# Shaping a minibinder against a bacterial MmcQ/YjbR protein

The target is a bacterial DNA-binding protein of the MmcQ/YjbR family, or possibly one domain of it. The site combines short helical stretches with loops, and a helical minibinder of 94 residues meets it mainly through its first and third helices.

Target sequence: MSSPAEKLRRELDAVPGLRGRGPVSYDYGKWVDGTHHLLVTLFGERSAEEIGFLEIVGEGAEARGWGLPLAPQNPWGMQARLERAEEYLRRLLAAVEAATSQSR

Starting binder sequence: SAEEAQRFFLRLLDASEGEGVDEEGIEAFFRRARELGLSLEEAEEVFNAIVRGMIRWVRSYAESEGDPEEVERLERQIENMRRLAEEYLRREAS

Backbone model:
Amino acid sequence: MSSPAEKLRRELDAVPGLRGRGPVSYDYGKWVDGTHHLLVTLFGERSAEEIGFLEIVGEGAEARGWGLPLAPQNPWGMQARLERAEEYLRRLLAAVEAATSQSR
Amino acid sequence: SAEEAQRFFLRLLDASEGEGVDEEGIEAFFRRARELGLSLEEAEEVFNAIVRGMIRWVRSYAESEGDPEEVERLERQIENMRRLAEEYLRREAS
């Protein structure tokens, strides 16, 4: 069974592929949904961790990537959101790793 | 700003609960864009950028899961919103 840190790392490792060429808009929505479910599983519904993630990716159509601008420089587009989400998850991973070390 | 208008339209899409933005919503979008200081041309460009994103999303979905009935439904939504926006813009030009 994967640890919380390993699960978070796995979601982070998916981000480079989402930034790559090809039909990424639908895959963005799948990644957001999977990551959101992971955060709820790890930290609980309405946790600070879930809420912080939702502030970055939004909810509904926005979270699914439905209609998000594709231009990389658009601050409301898919690429900008991925960048902010990646930074957010890296901070969560660091905190999880620190807590694991301190628990022993 | 164009970013605020984009966000407003995405909220309209979410509120449409999968049916697509209707005539009233299209009108609300263009009015909101005016309130935000966009010209009609700038608002049209915002709308077109969103539609391009929606088209890309549908193509990505088709290549991944490929439910043809849902793809067709989504394509009809996009076309209907384009038609409604075109009709609005024609009325504003007259």

At the start, the binder's helix 1 lies along the target's Gly60, Ala61, Trp66, Gly67 and Trp76, while helix 3 gathers around the target's Tyr26 and Trp66. Each round adds mutations to the best design so far, called the template, and is judged against it. All structures and binding effects here are computed, not measured in a laboratory.

## Round 1: What does Q6W/V58M do?

Q6W/V58M is predicted to strengthen binding greatly, and it becomes the template. In helix 1, Gln6 only grazes the target's Pro69 and Trp76. Trp6 nestles against Glu62, Gly67, Leu68 and Trp76 and hydrogen-bonds to the backbone of Trp66. In helix 3, Met58 gives up the contact Val58 has with the target's Trp66, and the binder shifts its position. The broad indole ring is the likelier source of the gain, though neither mutation is tested alone.

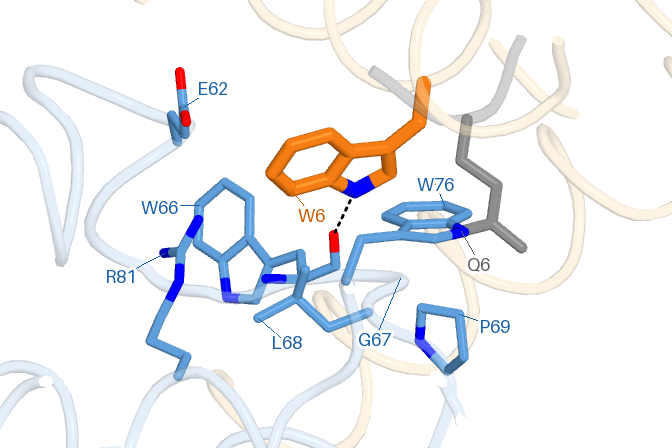
Q6W is shown near the target's Glu62, Trp66, Gly67, Leu68 and Trp76, with the old side chain gray, the new one orange and target residues blue. Only one of the repeated predictions is pictured each time, with dashes for its possible hydrogen bonds; a bond that most other predictions lack is treated as absent in the text.

## Round 2: How does L13S/R56H/Y61L compare?

With L13S/R56H/Y61L, predicted binding is essentially unchanged, so the template stays. Ser13 in helix 1 keeps little of the leucine's contact with the target's Trp66. In helix 3, His56 rests against the target's Val24 and Ser25, where arginine only brushes the surface, and Leu61 meets Tyr26 as the tyrosine does. Small gains and losses may cancel.

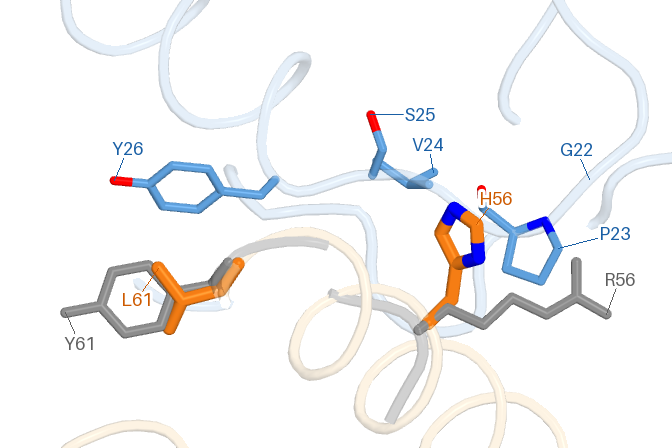
R56H and Y61L are shown with the target's Pro23, Val24, Ser25 and Tyr26.

## Round 3: What follows from E3V/D14H/R56K?

E3V/D14H/R56K is expected to be a much weaker binder. The model cannot place it reliably, so only the template's contacts offer clues. There, Glu3 touches the target's Trp76, Arg56 makes little contact, and Asp14 sits against Gly60 and Ala61, hydrogen-bonding to the Ala61 backbone. A small carboxylate suits an exposed backbone amide, and histidine may be a poor substitute.

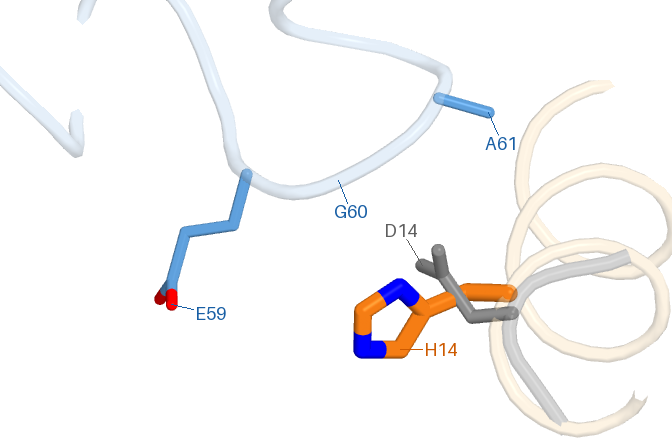
D14H is shown beside the target's Glu59, Gly60 and Ala61.

## Round 4: How does W6Y/G53S/I55E fare?

W6Y/G53S/I55E comes out far behind in the prediction. Tyr6 touches the target's Pro69 and Trp76 but loses the tryptophan's contacts with Glu62, Gly67 and Leu68 and its bond to Trp66. In helix 3, Ser53 only skims the target, and position 55 has no lasting contact before or after. The binder's Arg7 also ends up near the target's Arg81, a like charge. The changes around position 6 are a plausible cause.

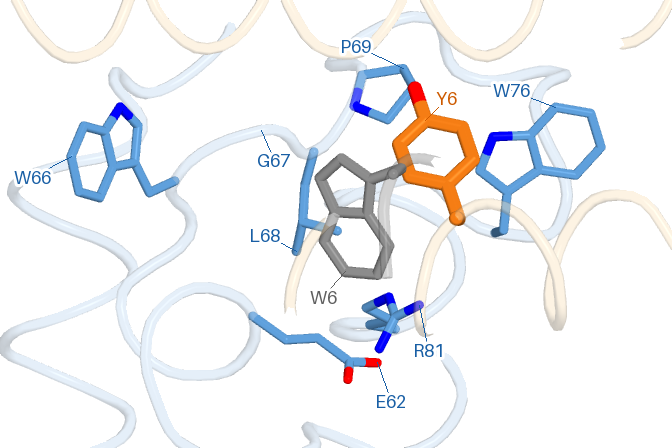
W6Y is shown among the target's Glu62, Trp66, Gly67, Leu68, Pro69, Trp76 and Arg81.

## Round 5: What is the effect of D14H/I50Y/S60W?

Predicted affinity is far lower for D14H/I50Y/S60W, and no dependable binding arrangement emerges. In the template, Asp14 bonds to the target's Ala61 backbone, Ile50 touches Trp66, and Ser60 fits against Ser25 and Tyr26, bonding to the Tyr26 backbone. Large rings at 50 and 60 may crowd the helix 3 face. D14H again accompanies a large loss, but again with other mutations.

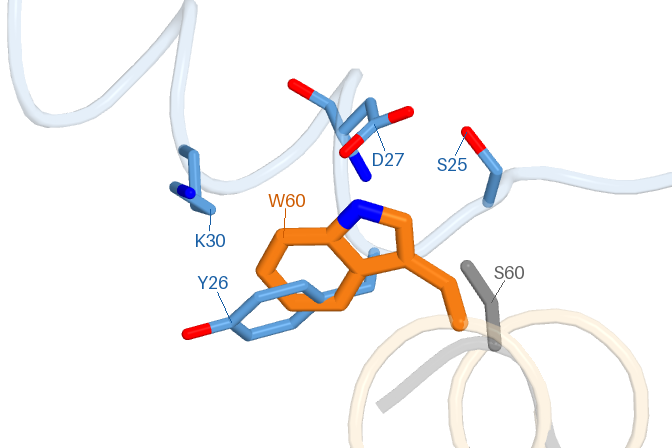
S60W is shown near the target's Ser25, Tyr26, Asp27 and Lys30, with the variant laid onto the earlier design's pose.

## Round 6: Where does L13F/I50K/E65P lead?

L13F/I50K/E65P is predicted to weaken binding sharply, leaving its placement uncertain. The template's Leu13 and Ile50 both touch the target's Trp66, while Glu65, in the loop after helix 3, hydrogen-bonds to Tyr26 and forms a salt bridge with Lys30. Added bulk or charge beside Trp66 could be responsible, as could proline, which cannot make Glu65's polar contacts.

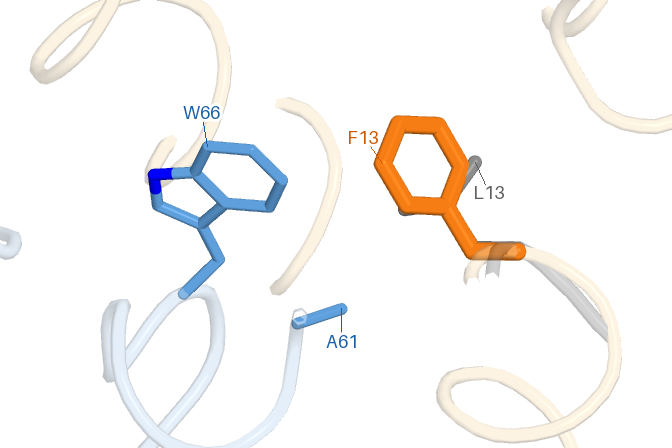
L13F is shown beside the target's Ala61 and Trp66, with the variant laid onto the earlier design's pose.

## Round 7: What does L10M/S60E/A62E change?

Predicted binding is improved with L10M/S60E/A62E, which becomes the new template. Met10 in helix 1 touches the target's Ala61 and Glu62, as leucine does. Glu60 in helix 3 keeps the hydrogen bond to the target's Tyr26 backbone and the contact with that residue. The binder's position 62 stays off the interface.

Nearby, the binder's Leu13 reaches Ala61, Ser64 meets Tyr26, and Arg56 bonds to the Pro23 backbone, while Ile50's contact with Trp66 and Glu65's salt bridge fade. The gain may reflect better overall seating and cannot be assigned to one mutation.

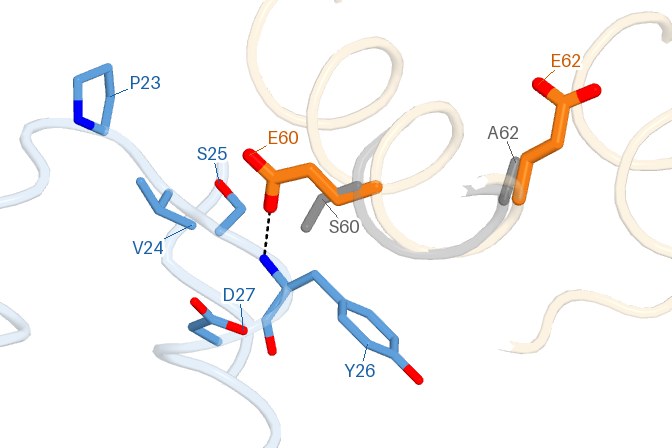
S60E and A62E are shown with the target's stretch from Pro23 to Asp27.

## Round 8: What happens with E3L/R7M/S64T?

E3L/R7M/S64T falls far behind the template in the prediction. Leu3 still touches the target's Trp76, and Thr64 still touches Tyr26. In helix 1, however, Arg7 forms a salt bridge with the target's Glu62, which uncharged Met7 hardly reaches. Losing that charge pair is the most evident explanation, and Arg56's bond to the target's Pro23 goes too.

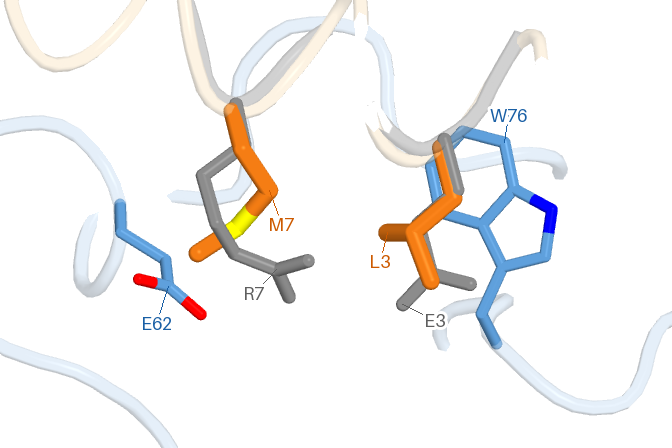
E3L and R7M are shown with the target's Glu62 and Trp76.

## Round 9: How does W6Y/A49E perform?

Predicted binding is strongly reduced with W6Y/A49E. This time Tyr6 keeps all the tryptophan's partners, including the bond to the target's Trp66 backbone, so its contacts do not explain the drop. In helix 3, Ala49 lies against the target's Gly67, whereas Glu49 touches Pro69 instead. The binder's Leu13 loses Trp66, and Arg7 approaches the target's Arg81. A longer, charged side chain at 49 may unsettle the fit along this loop.

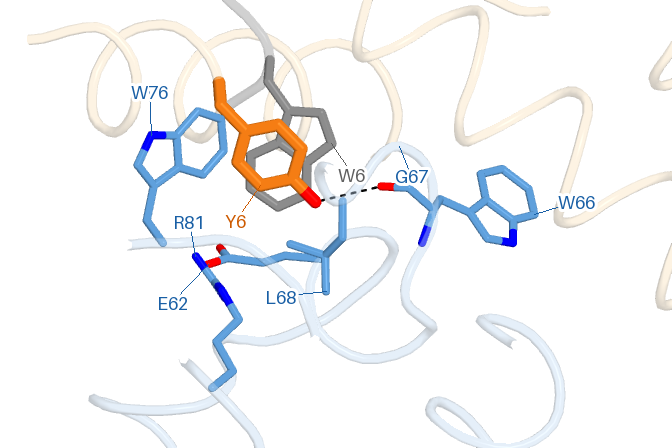
W6Y is shown with the target's Glu62, Trp66, Gly67, Leu68, Trp76 and Arg81.

## Round 10: What comes of R7K/M10Y/G53H?

R7K/M10Y/G53H is expected to bind far more weakly, and the model finds no trustworthy position for it. Lysine keeps the charge that pairs Arg7 with the target's Glu62, but has a different shape. Tyrosine replaces the flexible Met10 beside the target's Ala61 and Glu62, and histidine adds a ring where Gly53 skirts Ser25 and Trp66. Crowding is plausible but unconfirmed.

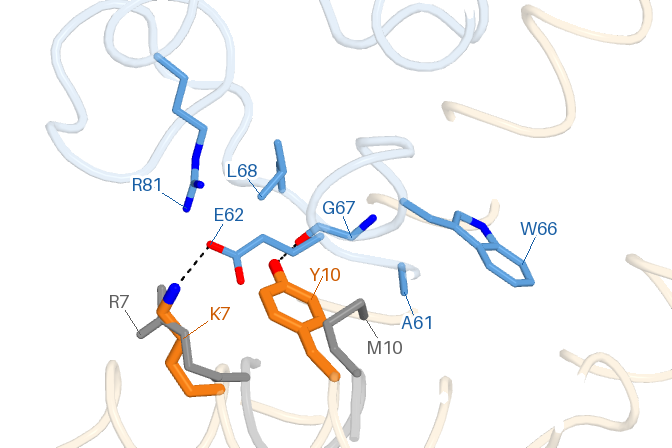
M10Y and R7K are shown near the target's Ala61, Glu62, Trp66, Gly67, Leu68 and Arg81.

## Round 11: What does W6Q/M10L/A49E bring?

For W6Q/M10L/A49E, predicted affinity is much lower. Of the tryptophan's target partners, Gln6 keeps only Trp76. Leu10 touches Glu62 but not Ala61, and Glu49 makes only glancing contacts around Gly67. The binder shifts, and a new salt bridge from Asp14 to the target's Arg64 evidently does not compensate. The result fits an anchoring role for Trp6, though A49E may share the blame.

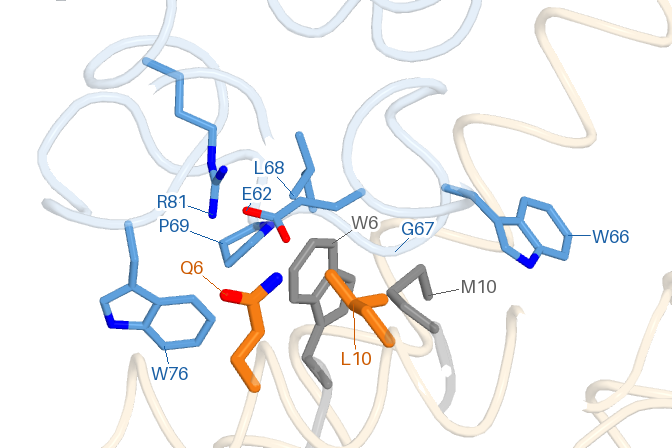
W6Q and M10L are shown near the target's Glu62, Trp66, Gly67, Leu68, Pro69 and Trp76.

## Round 12: How does I50Q/R56Y/E60Y turn out?

I50Q/R56Y/E60Y is predicted to weaken binding severely, with no reliable complex to inspect. In the template, Ile50 is only lightly engaged, but Arg56 and Glu60 hydrogen-bond to the backbone of the target's Pro23 and Tyr26, respectively. Rigid tyrosines may be unable to reproduce those bonds. As in round 5, a ring at position 60 accompanies a large loss.

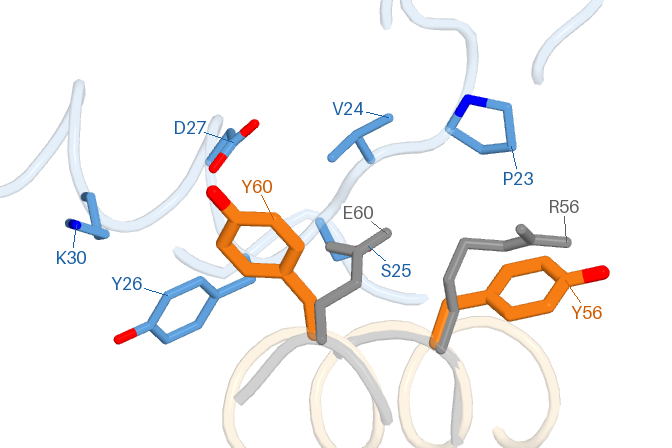
E60Y and R56Y are shown along the target's Pro23 to Asp27 and Lys30, with the variant laid onto the earlier design's pose.

## Round 13: What does R7I/E60G do?

With R7I/E60G, predicted binding is greatly reduced. Ile7 cannot form the salt bridge with the target's Glu62 and only brushes Gly67. Gly60 loses the hold on the target's Tyr26, and in the shifted complex its backbone bonds to Arg84 instead. Arg56 also leaves Pro23. Removing a polar anchor from both contacting helices probably lets the binder slip.

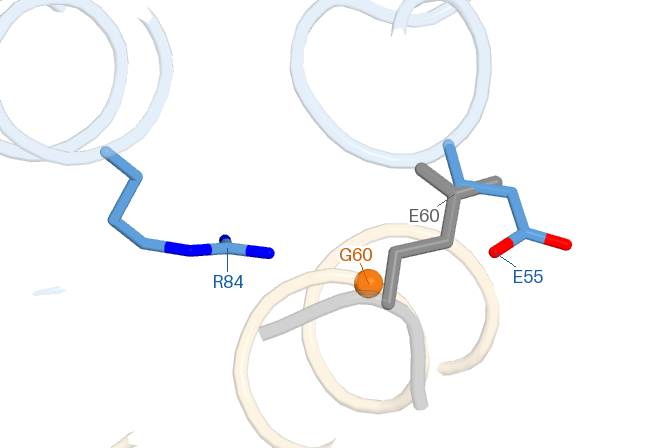
E60G is shown near the target's Glu55 and Arg84, with the old binder laid onto the new pose.

## Round 14: How does M10L/A49R/G53S compare?

M10L/A49R/G53S comes out behind in the prediction, though by less than the other losing variants. Leu10 keeps methionine's contacts with the target's Ala61 and Glu62. Arg49 and Ser53 both add hydrogen bonds to the target's Gly67 backbone and touch Pro69 and Trp66, respectively. Meanwhile, Arg7 stops resting against Glu62, Leu13 leaves Ala61, and Arg56 loses its Pro23 bond. The new bonds seem to come at the expense of the existing fit.

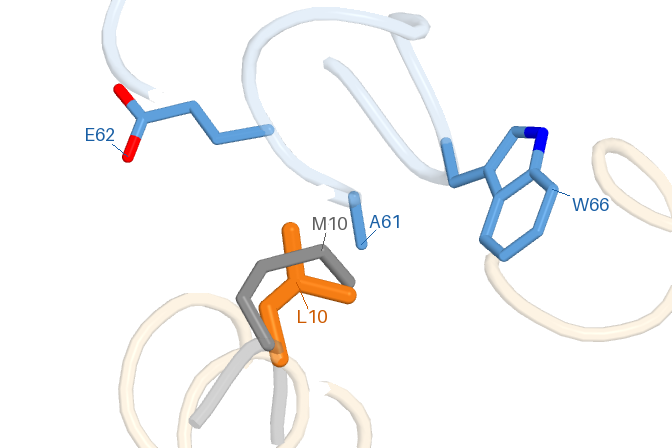
M10L is shown with the target's Ala61, Glu62 and Trp66.

## Round 15: What happens with E3V/M10F?

E3V/M10F is expected to be a far weaker binder. Val3 touches the target's Trp76, as glutamate does. Phe10 keeps the target's Glu62 but trades Ala61 for Trp66, Gly67 and Leu68, the area Trp6 uses. Contacts from Arg7 to Glu62, Ala49 to Gly67 and Arg56 to Pro23 loosen, suggesting that the ring displaces its neighbors.

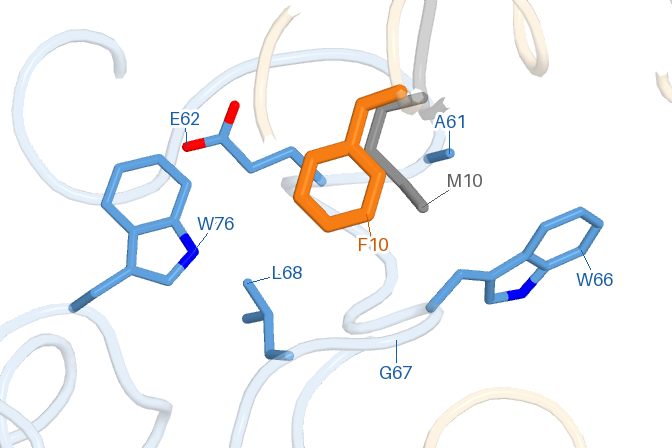
M10F is shown among the target's Ala61, Glu62, Trp66, Gly67, Leu68 and Trp76.

## Round 16: What is the effect of M10F/E65R?

Predicted affinity is far lower with M10F/E65R. Phe10 again leaves the target's Ala61 for Trp66, Gly67 and Leu68. Trp6 loses its backbone bond to Trp66, Leu13 loses that residue too, and Ala49 leaves Gly67. Loop position 65 has no lasting target contact before or after, so suspicion falls on the phenylalanine shared with round 15.

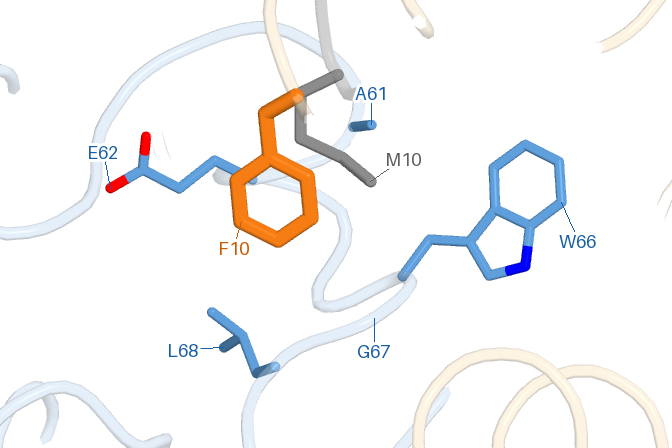
M10F is shown beside the target's Ala61, Glu62, Trp66, Gly67 and Leu68.

## What does this target want from a binder?

The best design is the round 7 template, carrying Q6W/L10M/V58M/S60E/A62E. It comes out far ahead of the start in the prediction, and its interface is modelled with confidence.

Final binder sequence: SAEEAWRFFMRLLDASEGEGVDEEGIEAFFRRARELGLSLEEAEEVFNAIVRGMIRWMREYEESEGDPEEVERLERQIENMRRLAEEYLRREAS

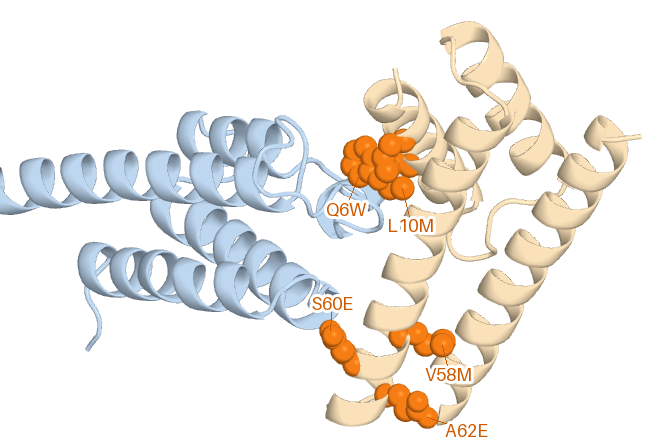
The whole final complex is shown with the target pale blue, the binder pale orange and the side chains that differ from the start as orange spheres.

On helix 1, the predictions favor tryptophan at 6, set between the target's Glu62, Gly67, Leu68 and Trp76 and bonded to the Trp66 backbone. They also favor arginine at 7 to pair with Glu62, a flexible, nonaromatic residue such as methionine at 10, and aspartate at 14 for the Ala61 backbone.

On helix 3, they favor small residues at 49 and 53, beside the target's Trp66 and Gly67, and hydrogen-bonding side chains such as Arg56 and Glu60 for the Pro23 and Tyr26 backbones. The binder's Leu13, Met54 and Trp57 supply a nonpolar surface for Trp66, while Trp57, Tyr61 and Ser64 surround Tyr26. Positions 13, 56 and 61 appear to allow some variation.

The predictions disfavor replacing Trp6, Arg7 or Asp14, placing rings at 10 or 60, and enlarging 49 or 53. Because every round combines mutations, these preferences are inferences. Throughout, added contacts are a poor bargain when they disturb those that already seat both helices.